Mutating an antibody Fv against a PRC-barrel domain protein

The target was a PRC-barrel domain protein, or possibly one domain of it: MNAVEPVGLVRLDDTDLVLARSEDDVRGVTVTDSGGEEIGKVSSLFVDAEERRVRLVEVASGGLLGLGKEHRLIPVDAIVDVTEEKVVVGRTRDEIAEAPGYDPDLKEAQPPQYYDELYGYYGMSPFWSAGYRSPNYPFR

The starting antibody Fv: VH: QVQLVQSGAEVKKPGASVKVSCKAFGYTFTSGGIHWVRQAPGQGLEWVGWIRPANGNTNYAQKFQGRVTMTRDTSISTAYMELSRLRSDDTAVYYCARLSSDNPESTIWGQGTMVTVSS VL: DIQMTQSPSSVSASVGDRVTIACRASESISSKLNWYQQRPGKAPQLLIYAASSLASGVPSRFSGSGSGTDFTLTINSLQPEDFATYYCQQDYSSSRTFGGGTKLEIK

Residues were numbered sequentially along each chain, not by an antibody scheme. All structures and effects described here came from computation, and none was measured experimentally.

The site centred on an acidic target loop carrying E84 and E85. Target E84 was met by heavy-chain H35, W50 and R52 and by light-chain R96, while target E85 formed a salt bridge with heavy-chain R98. CDR-H2 lay along target residues S22 to V29, largely against their backbone, and target R140 sat near heavy-chain D102 and light-chain K32. Each variant was made from the running best, initially the starting design, and compared with it.

1. Heavy-chain A54V enlarged a CDR-H2 alanine that rested against target G28. The modelled interaction got much stronger, and the variant became the running best. Valine lay against the same glycine and found no new partner. Because glycine leaves its stretch of backbone exposed, a branched nonpolar side chain probably covered that surface better than a lone methyl group.

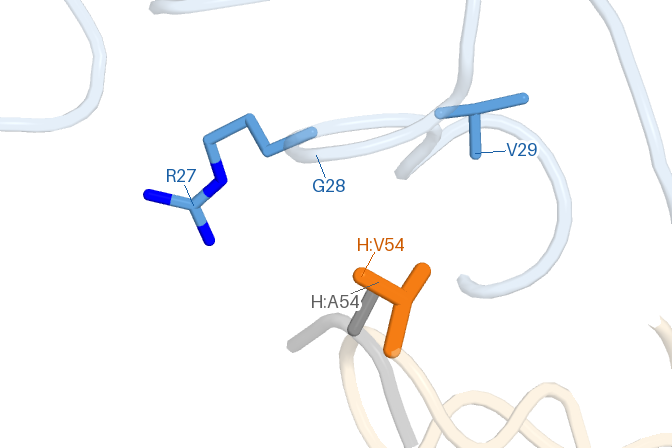
Heavy-chain A54V beside target R27, G28 and V29, with the old side chain in gray, the new one in orange and the target residues in blue. Here and below, any dashes link polar atoms that lie close in one sampled model; the text counts only contacts that most of the models share.

2. Heavy-chain N57G removed a CDR-H2 side chain that hydrogen-bonded to the backbone of target S22 and D25. This was expected to help, and it was carried forward. Glycine only grazed S22, but heavy-chain T58 now bonded to that serine through both backbone and side chain, and heavy-chain N55 settled against target D25. Heavy-chain D102 lost its close fit against target E85. A smaller, more flexible residue may have let its neighbours approach the target more closely.

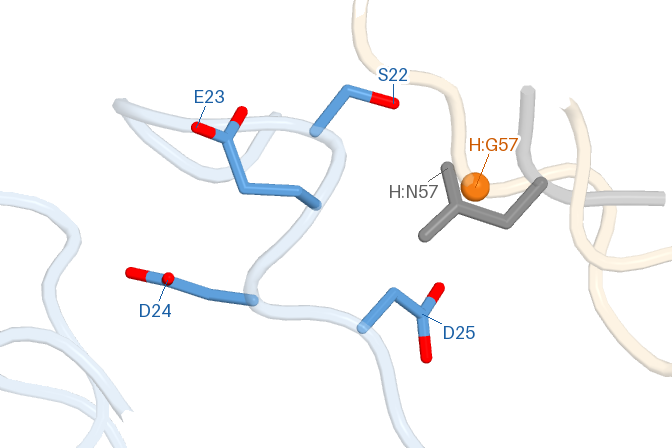
Heavy-chain N57G with target S22, E23, D24 and D25.

3. Heavy-chain N55H was paired with light-chain S93G. The CDR-H2 asparagine had leaned on target D25 and bonded to the backbone of D25 and R27, while the CDR-L3 serine had only brushed target F139. Together the mutations made the modelled interaction much weaker, and neither was kept. Histidine touched D25 and R27 but lost the bond to R27, and glycine made no lasting contact. Heavy-chain T58 and N59 also lost contacts with target S22 and E23, although light-chain K32 gained a salt bridge to target D81. The bulkier ring may have displaced CDR-H2, but the two mutations were not tested apart.

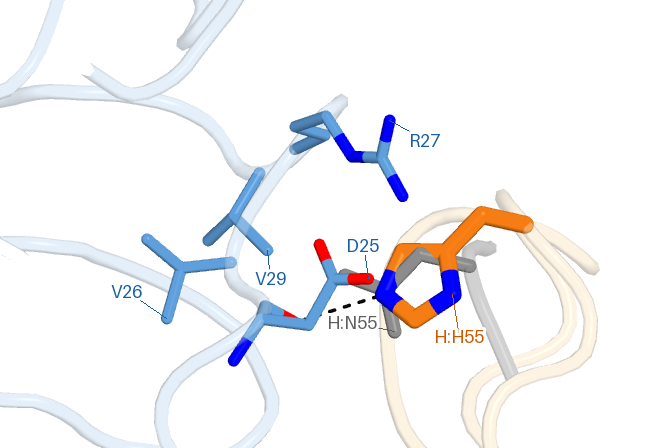
Heavy-chain N55H among target D25, V26, R27 and V29.

4. Heavy-chain R52K exchanged one basic residue for another in CDR-H2, where arginine lay against target V29 and hydrogen-bonded to the backbone of T83 and E84. It was expected to hurt badly and was dropped. The variant could not be placed reliably on the target, so its contacts were unknown. Positive charge alone seemed insufficient, probably because lysine cannot span neighbouring backbone carbonyls as a flat guanidinium group can.

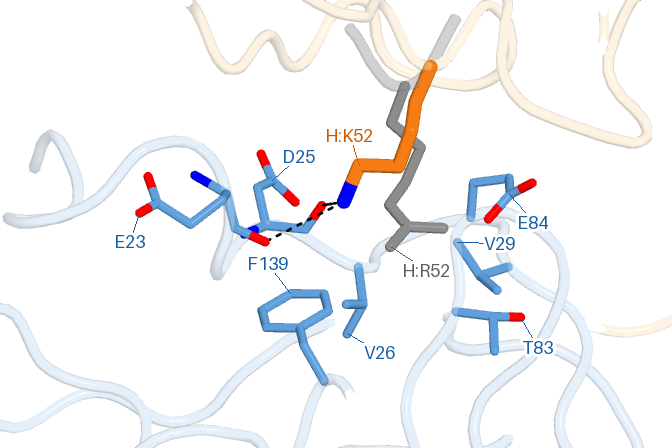
Heavy-chain R52K with target residues including V29, T83 and E84.

5. Heavy-chain H35V in CDR-H1 came with light-chain K32R in CDR-L1. The histidine had hydrogen-bonded to target E84, and the lysine had sat near the like charge of target R140. The modelled interaction weakened sharply, leaving the running best unchanged. No dependable arrangement of the complex emerged. Valine could not have supplied the bond to E84, and arginine might have crowded R140, so either mutation or both could have been responsible.

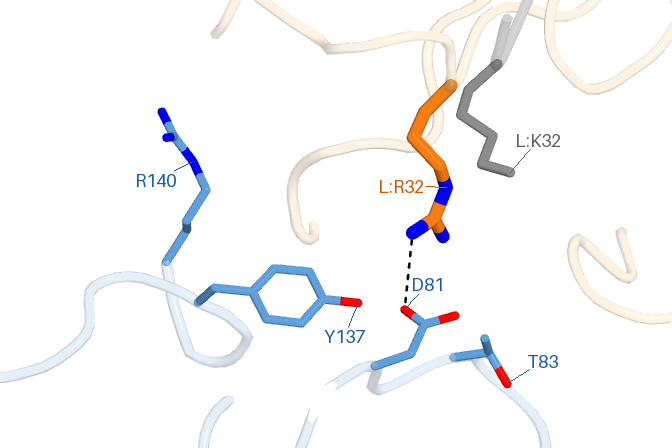
Light-chain K32R near target D81, T83, Y137 and R140.

6. Heavy-chain R52E and G57R both altered CDR-H2, replacing the arginine that held target V29, T83 and E84 and the glycine that skimmed target S22. The pair was expected to hurt greatly and was discarded. The antibody's position was too uncertain for contacts to be read. Glutamate would plausibly have lost the backbone bonds and repelled the acidic loop, while the new arginine put bulk where removing a side chain had been favored.

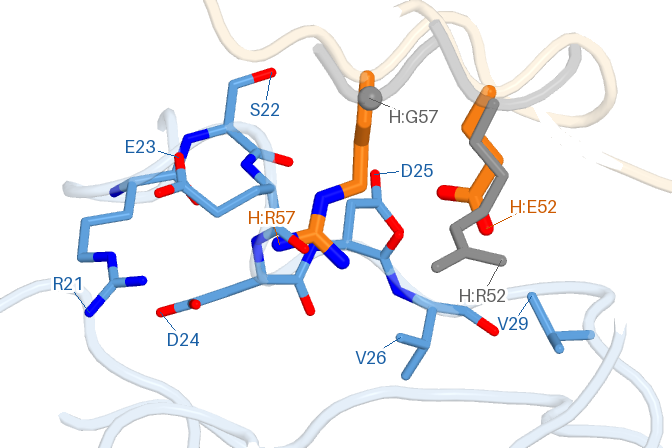
Heavy-chain R52E and G57R laid onto the earlier design's pose, with target residues including S22, E23, D25 and V29.

7. Heavy-chain N55R and T58F changed two polar CDR-H2 residues. The asparagine had bonded to the backbone of target D25 and R27. The threonine had bonded to target S22 through its side chain, and to S22 and E23 through its backbone. A much weaker modelled interaction followed, and the running best stood. Arginine still touched D25 and R27, but lost the hydrogen bonds and brought its positive charge close to R27. Phenylalanine kept the backbone bonds and lay against S22 with no hydroxyl to offer it, and heavy-chain S101 no longer pressed on target R140. Lost bonds and charge repulsion may both have contributed.

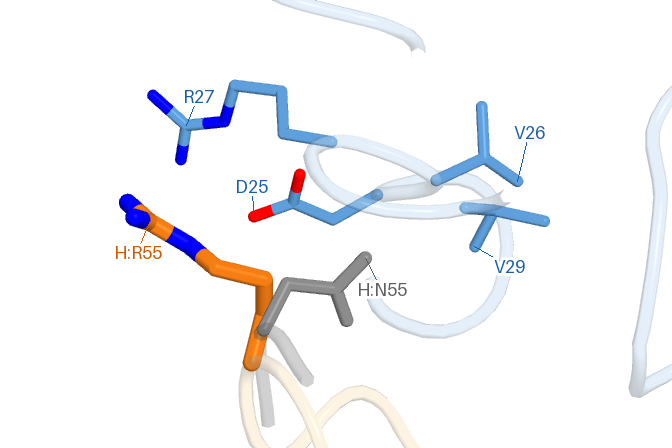
Heavy-chain N55R beside target D25, V26, R27 and V29.

8. Heavy-chain S31G trimmed a CDR-H1 serine that scarcely reached target E84 and E85. The modelled interaction stayed about the same, and the mutation was not adopted. Glycine was equally peripheral, which suggested that the serine side chain had done little. Heavy-chain N55 gained a hydrogen bond to target D25, without evident benefit.

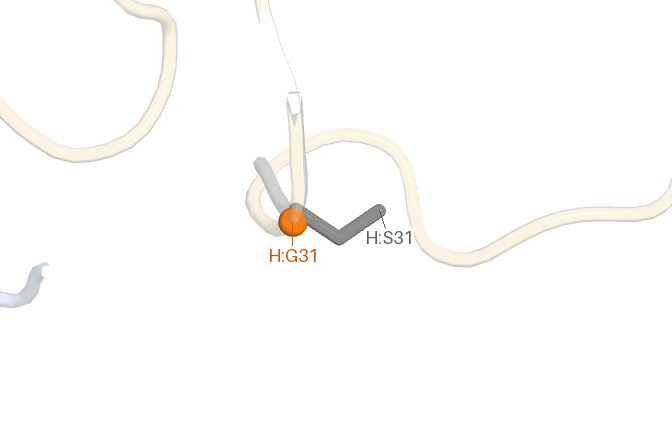
Heavy-chain S31G, with no target residue close enough to be drawn.

9. Heavy-chain S101N lengthened a CDR-H3 serine that bonded to target E84 through backbone and side chain, and that also touched target R140 and bonded to its backbone. The change was expected to hurt, so serine stayed. Asparagine gave up those contacts and merely rested on target T83, while heavy-chain T58 and N59 lost contacts with target S22 and E23. The amide was probably too large for a spot that suited a short hydroxyl.

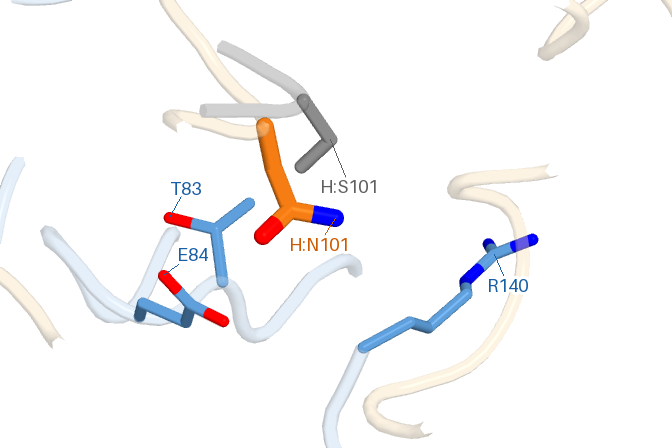
Heavy-chain S101N with target T83, E84 and R140.

10. Heavy-chain D102W was combined with light-chain K32E. The CDR-H3 aspartate had touched target T83 and formed a salt bridge with target K86, close to the like charge of E85. The lysine had lain near target R140. In the model the interaction became far weaker, and the pair was rejected. The antibody moved to a different pose, with tryptophan against target L17, V47 and A49 through R52, and bonded to the target backbone at D48, A49 and E51. Glutamate only brushed target A20 and R52. These contacts belonged to another patch and apparently did not make up for leaving the original one.

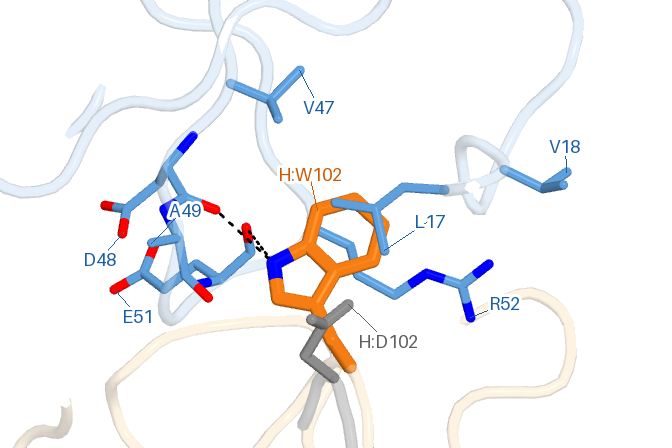
Heavy-chain D102W, with the old binder laid onto the new pose, among target residues including L17, V47, D48, A49 and E51.

11. Heavy-chain G33M in CDR-H1 came with light-chain Y92Q in CDR-L3. The glycine had hardly reached target E84, and the tyrosine had made only glancing contact with target F139 and R140. The modelled interaction got stronger, and both mutations entered the running best. Methionine now lay along E84 and glutamine against R140. Heavy-chain W50 traded its contact with target E84 for one with E23, and heavy-chain S101 ceased to press on R140. Closer fit at two loose spots was a plausible explanation, though neither mutation could be credited alone.

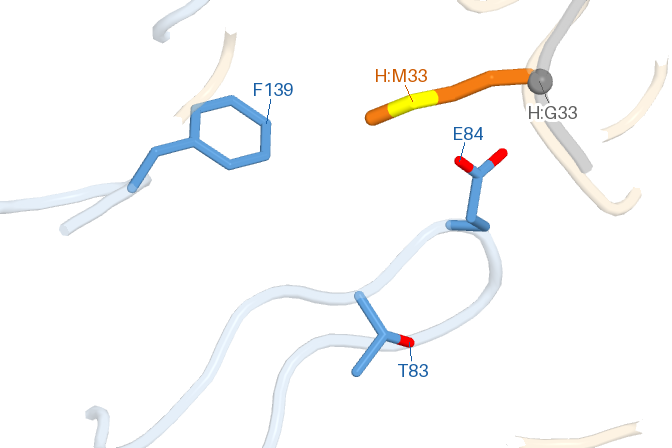
Heavy-chain G33M beside target T83, E84 and F139.

12. Heavy-chain T58N was paired with light-chain S94G. The threonine had hydrogen-bonded to target S22 and E23, and the CDR-L3 serine had rested on target F139. The pair was expected neither to help nor to hurt appreciably, and was not kept. Asparagine reproduced the threonine's bonds, while glycine left F139 and just grazed target E23. Another small polar residue thus seemed acceptable at heavy-chain 58, although opposing effects could have cancelled.

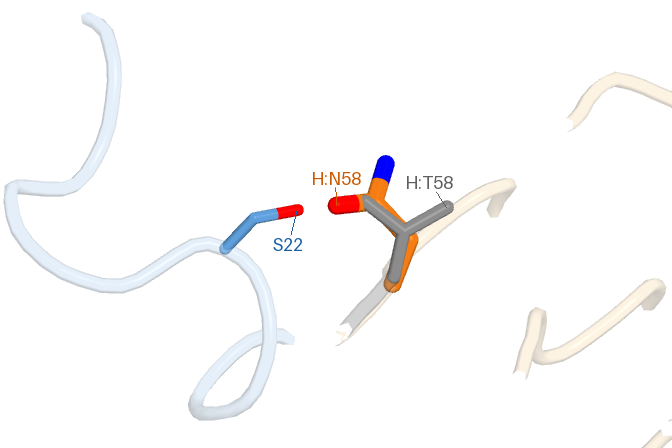
Heavy-chain T58N next to target S22.

13. Heavy-chain S106K replaced a CDR-H3 serine that hydrogen-bonded to target E85. There was little change in the modelled interaction, and serine was retained. Lysine formed a salt bridge with E85, and heavy-chain S101 gained a bond to the backbone of target R140. With heavy-chain R98 already serving E85, the added charge may only have repaid the cost of desolvating and ordering a long side chain.

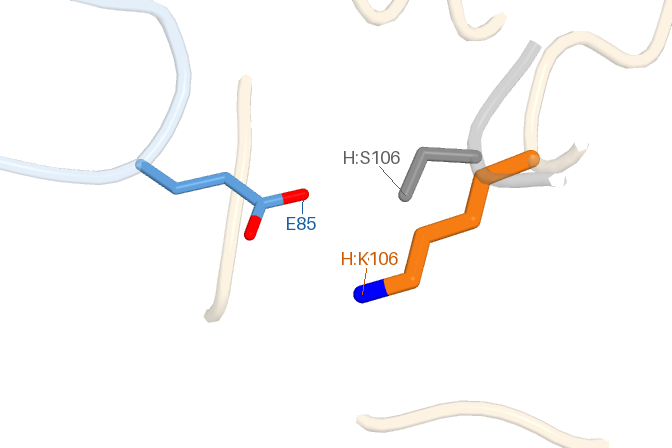
Heavy-chain S106K next to target E85.

14. Heavy-chain V54S put a small polar residue in place of the valine covering target G28. This was expected to hurt considerably, so valine remained. Serine still touched G28 and even added a hydrogen bond to the backbone of target R27. Since valine had also outdone alanine, nonpolar bulk appeared to matter more here than an extra polar contact.

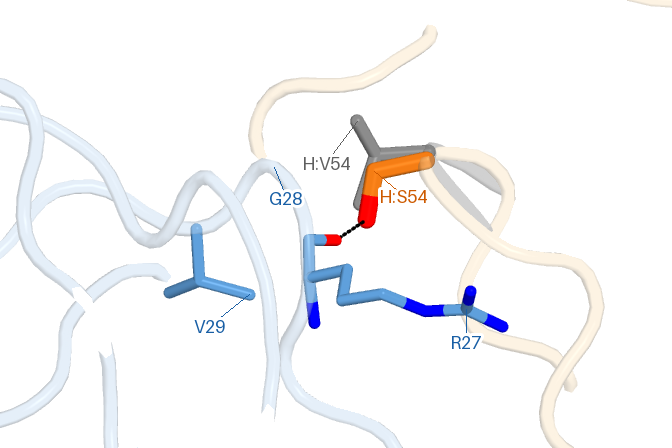
Heavy-chain V54S beside target R27, G28 and V29.

15. Heavy-chain N55Y and L99D were introduced together. The asparagine had nestled against target D25 and R27, bonding to the backbone of both and to the D25 side chain, while the CDR-H3 leucine had lain at the fringe of target E84. The modelled interaction got far weaker, and both were set aside. No trustworthy placement was found. Tyrosine was probably too large to reproduce the asparagine's bonds, and aspartate would have put negative charge near E84, but their effects could not be separated.

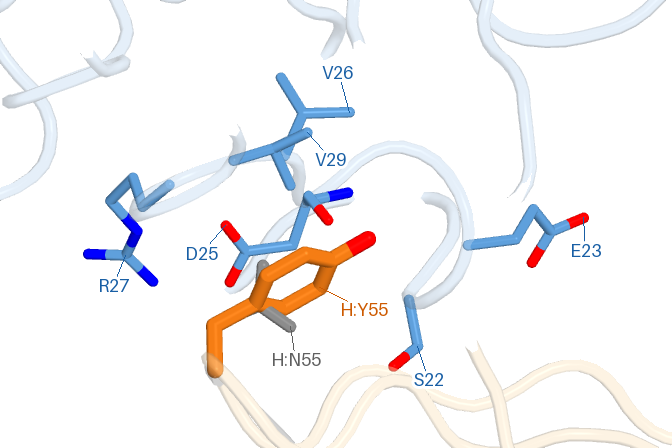
Heavy-chain N55Y laid onto the earlier design's pose, with target residues including D25, V26 and R27.

16. Heavy-chain M33L substituted a branched side chain for the methionine lying along target E84. The modelled interaction was essentially unchanged, and methionine stayed. Leucine covered E84 too, although heavy-chain R52 lost its bond to the backbone of target T83. The position appeared to accept either medium-sized nonpolar residue.

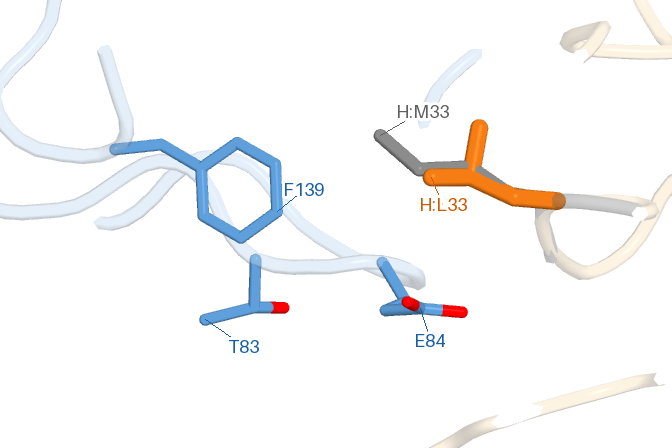
Heavy-chain M33L beside target T83, E84 and F139.

The best design overall was variant 11, which carried heavy-chain G33M, A54V and N57G with light-chain Y92Q. Its modelled interaction was much stronger than that of the starting design, and its interface was predicted with confidence.

The final sequence: VH: QVQLVQSGAEVKKPGASVKVSCKAFGYTFTSGMIHWVRQAPGQGLEWVGWIRPVNGGTNYAQKFQGRVTMTRDTSISTAYMELSRLRSDDTAVYYCARLSSDNPESTIWGQGTMVTVSS VL: DIQMTQSPSSVSASVGDRVTIACRASESISSKLNWYQQRPGKAPQLLIYAASSLASGVPSRFSGSGSGTDFTLTINSLQPEDFATYYCQQDQSSSRTFGGGTKLEIK

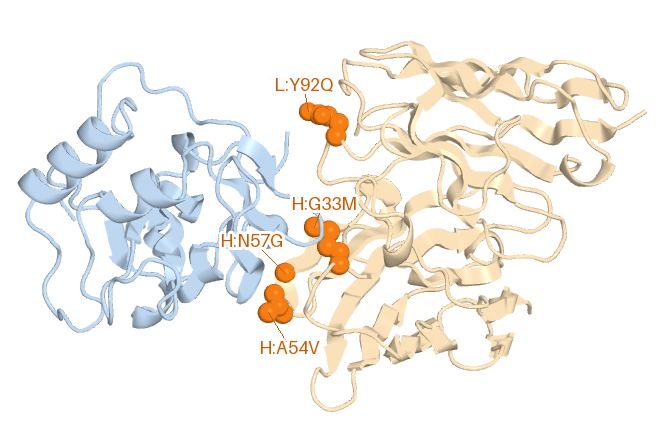
The whole final complex, with the target in pale blue, the binder in pale orange and the side chains that differ from the start as orange spheres.

The predictions favored a binder that fitted CDR-H2 closely to the target backbone while surrounding the acidic loop. On the heavy chain, that meant arginine at 52 for the backbone of target T83 and E84, nonpolar valine at 54 over target G28, and glycine at 57. A small hydrogen-bonding residue at heavy-chain 58 served target S22. Heavy-chain N55 held target D25 and R27, and every larger replacement fared much worse, though always alongside a second mutation.

Around target E84, the favored design used heavy-chain H35 and light-chain R96 as polar partners, with nonpolar cover from heavy-chain M33, where leucine did about as well. Heavy-chain R98 and S106 met target E85, and serine was preferred to asparagine at heavy-chain 101. At the rim, heavy-chain W50 touched target E23 and F139, while light-chain K32, Q92 and S94 met target D81, R140 and F139, respectively.

The predictions argued against lysine at heavy-chain 52 and against a smaller residue at heavy-chain 54. Less directly, through paired mutations, they disfavored losing heavy-chain H35, adding bulk at heavy-chain 55, 57, 58 or 102, and placing acidic residues near target E84. They rewarded close fit that preserved the existing hydrogen-bond network more than an added bond or salt bridge on its own.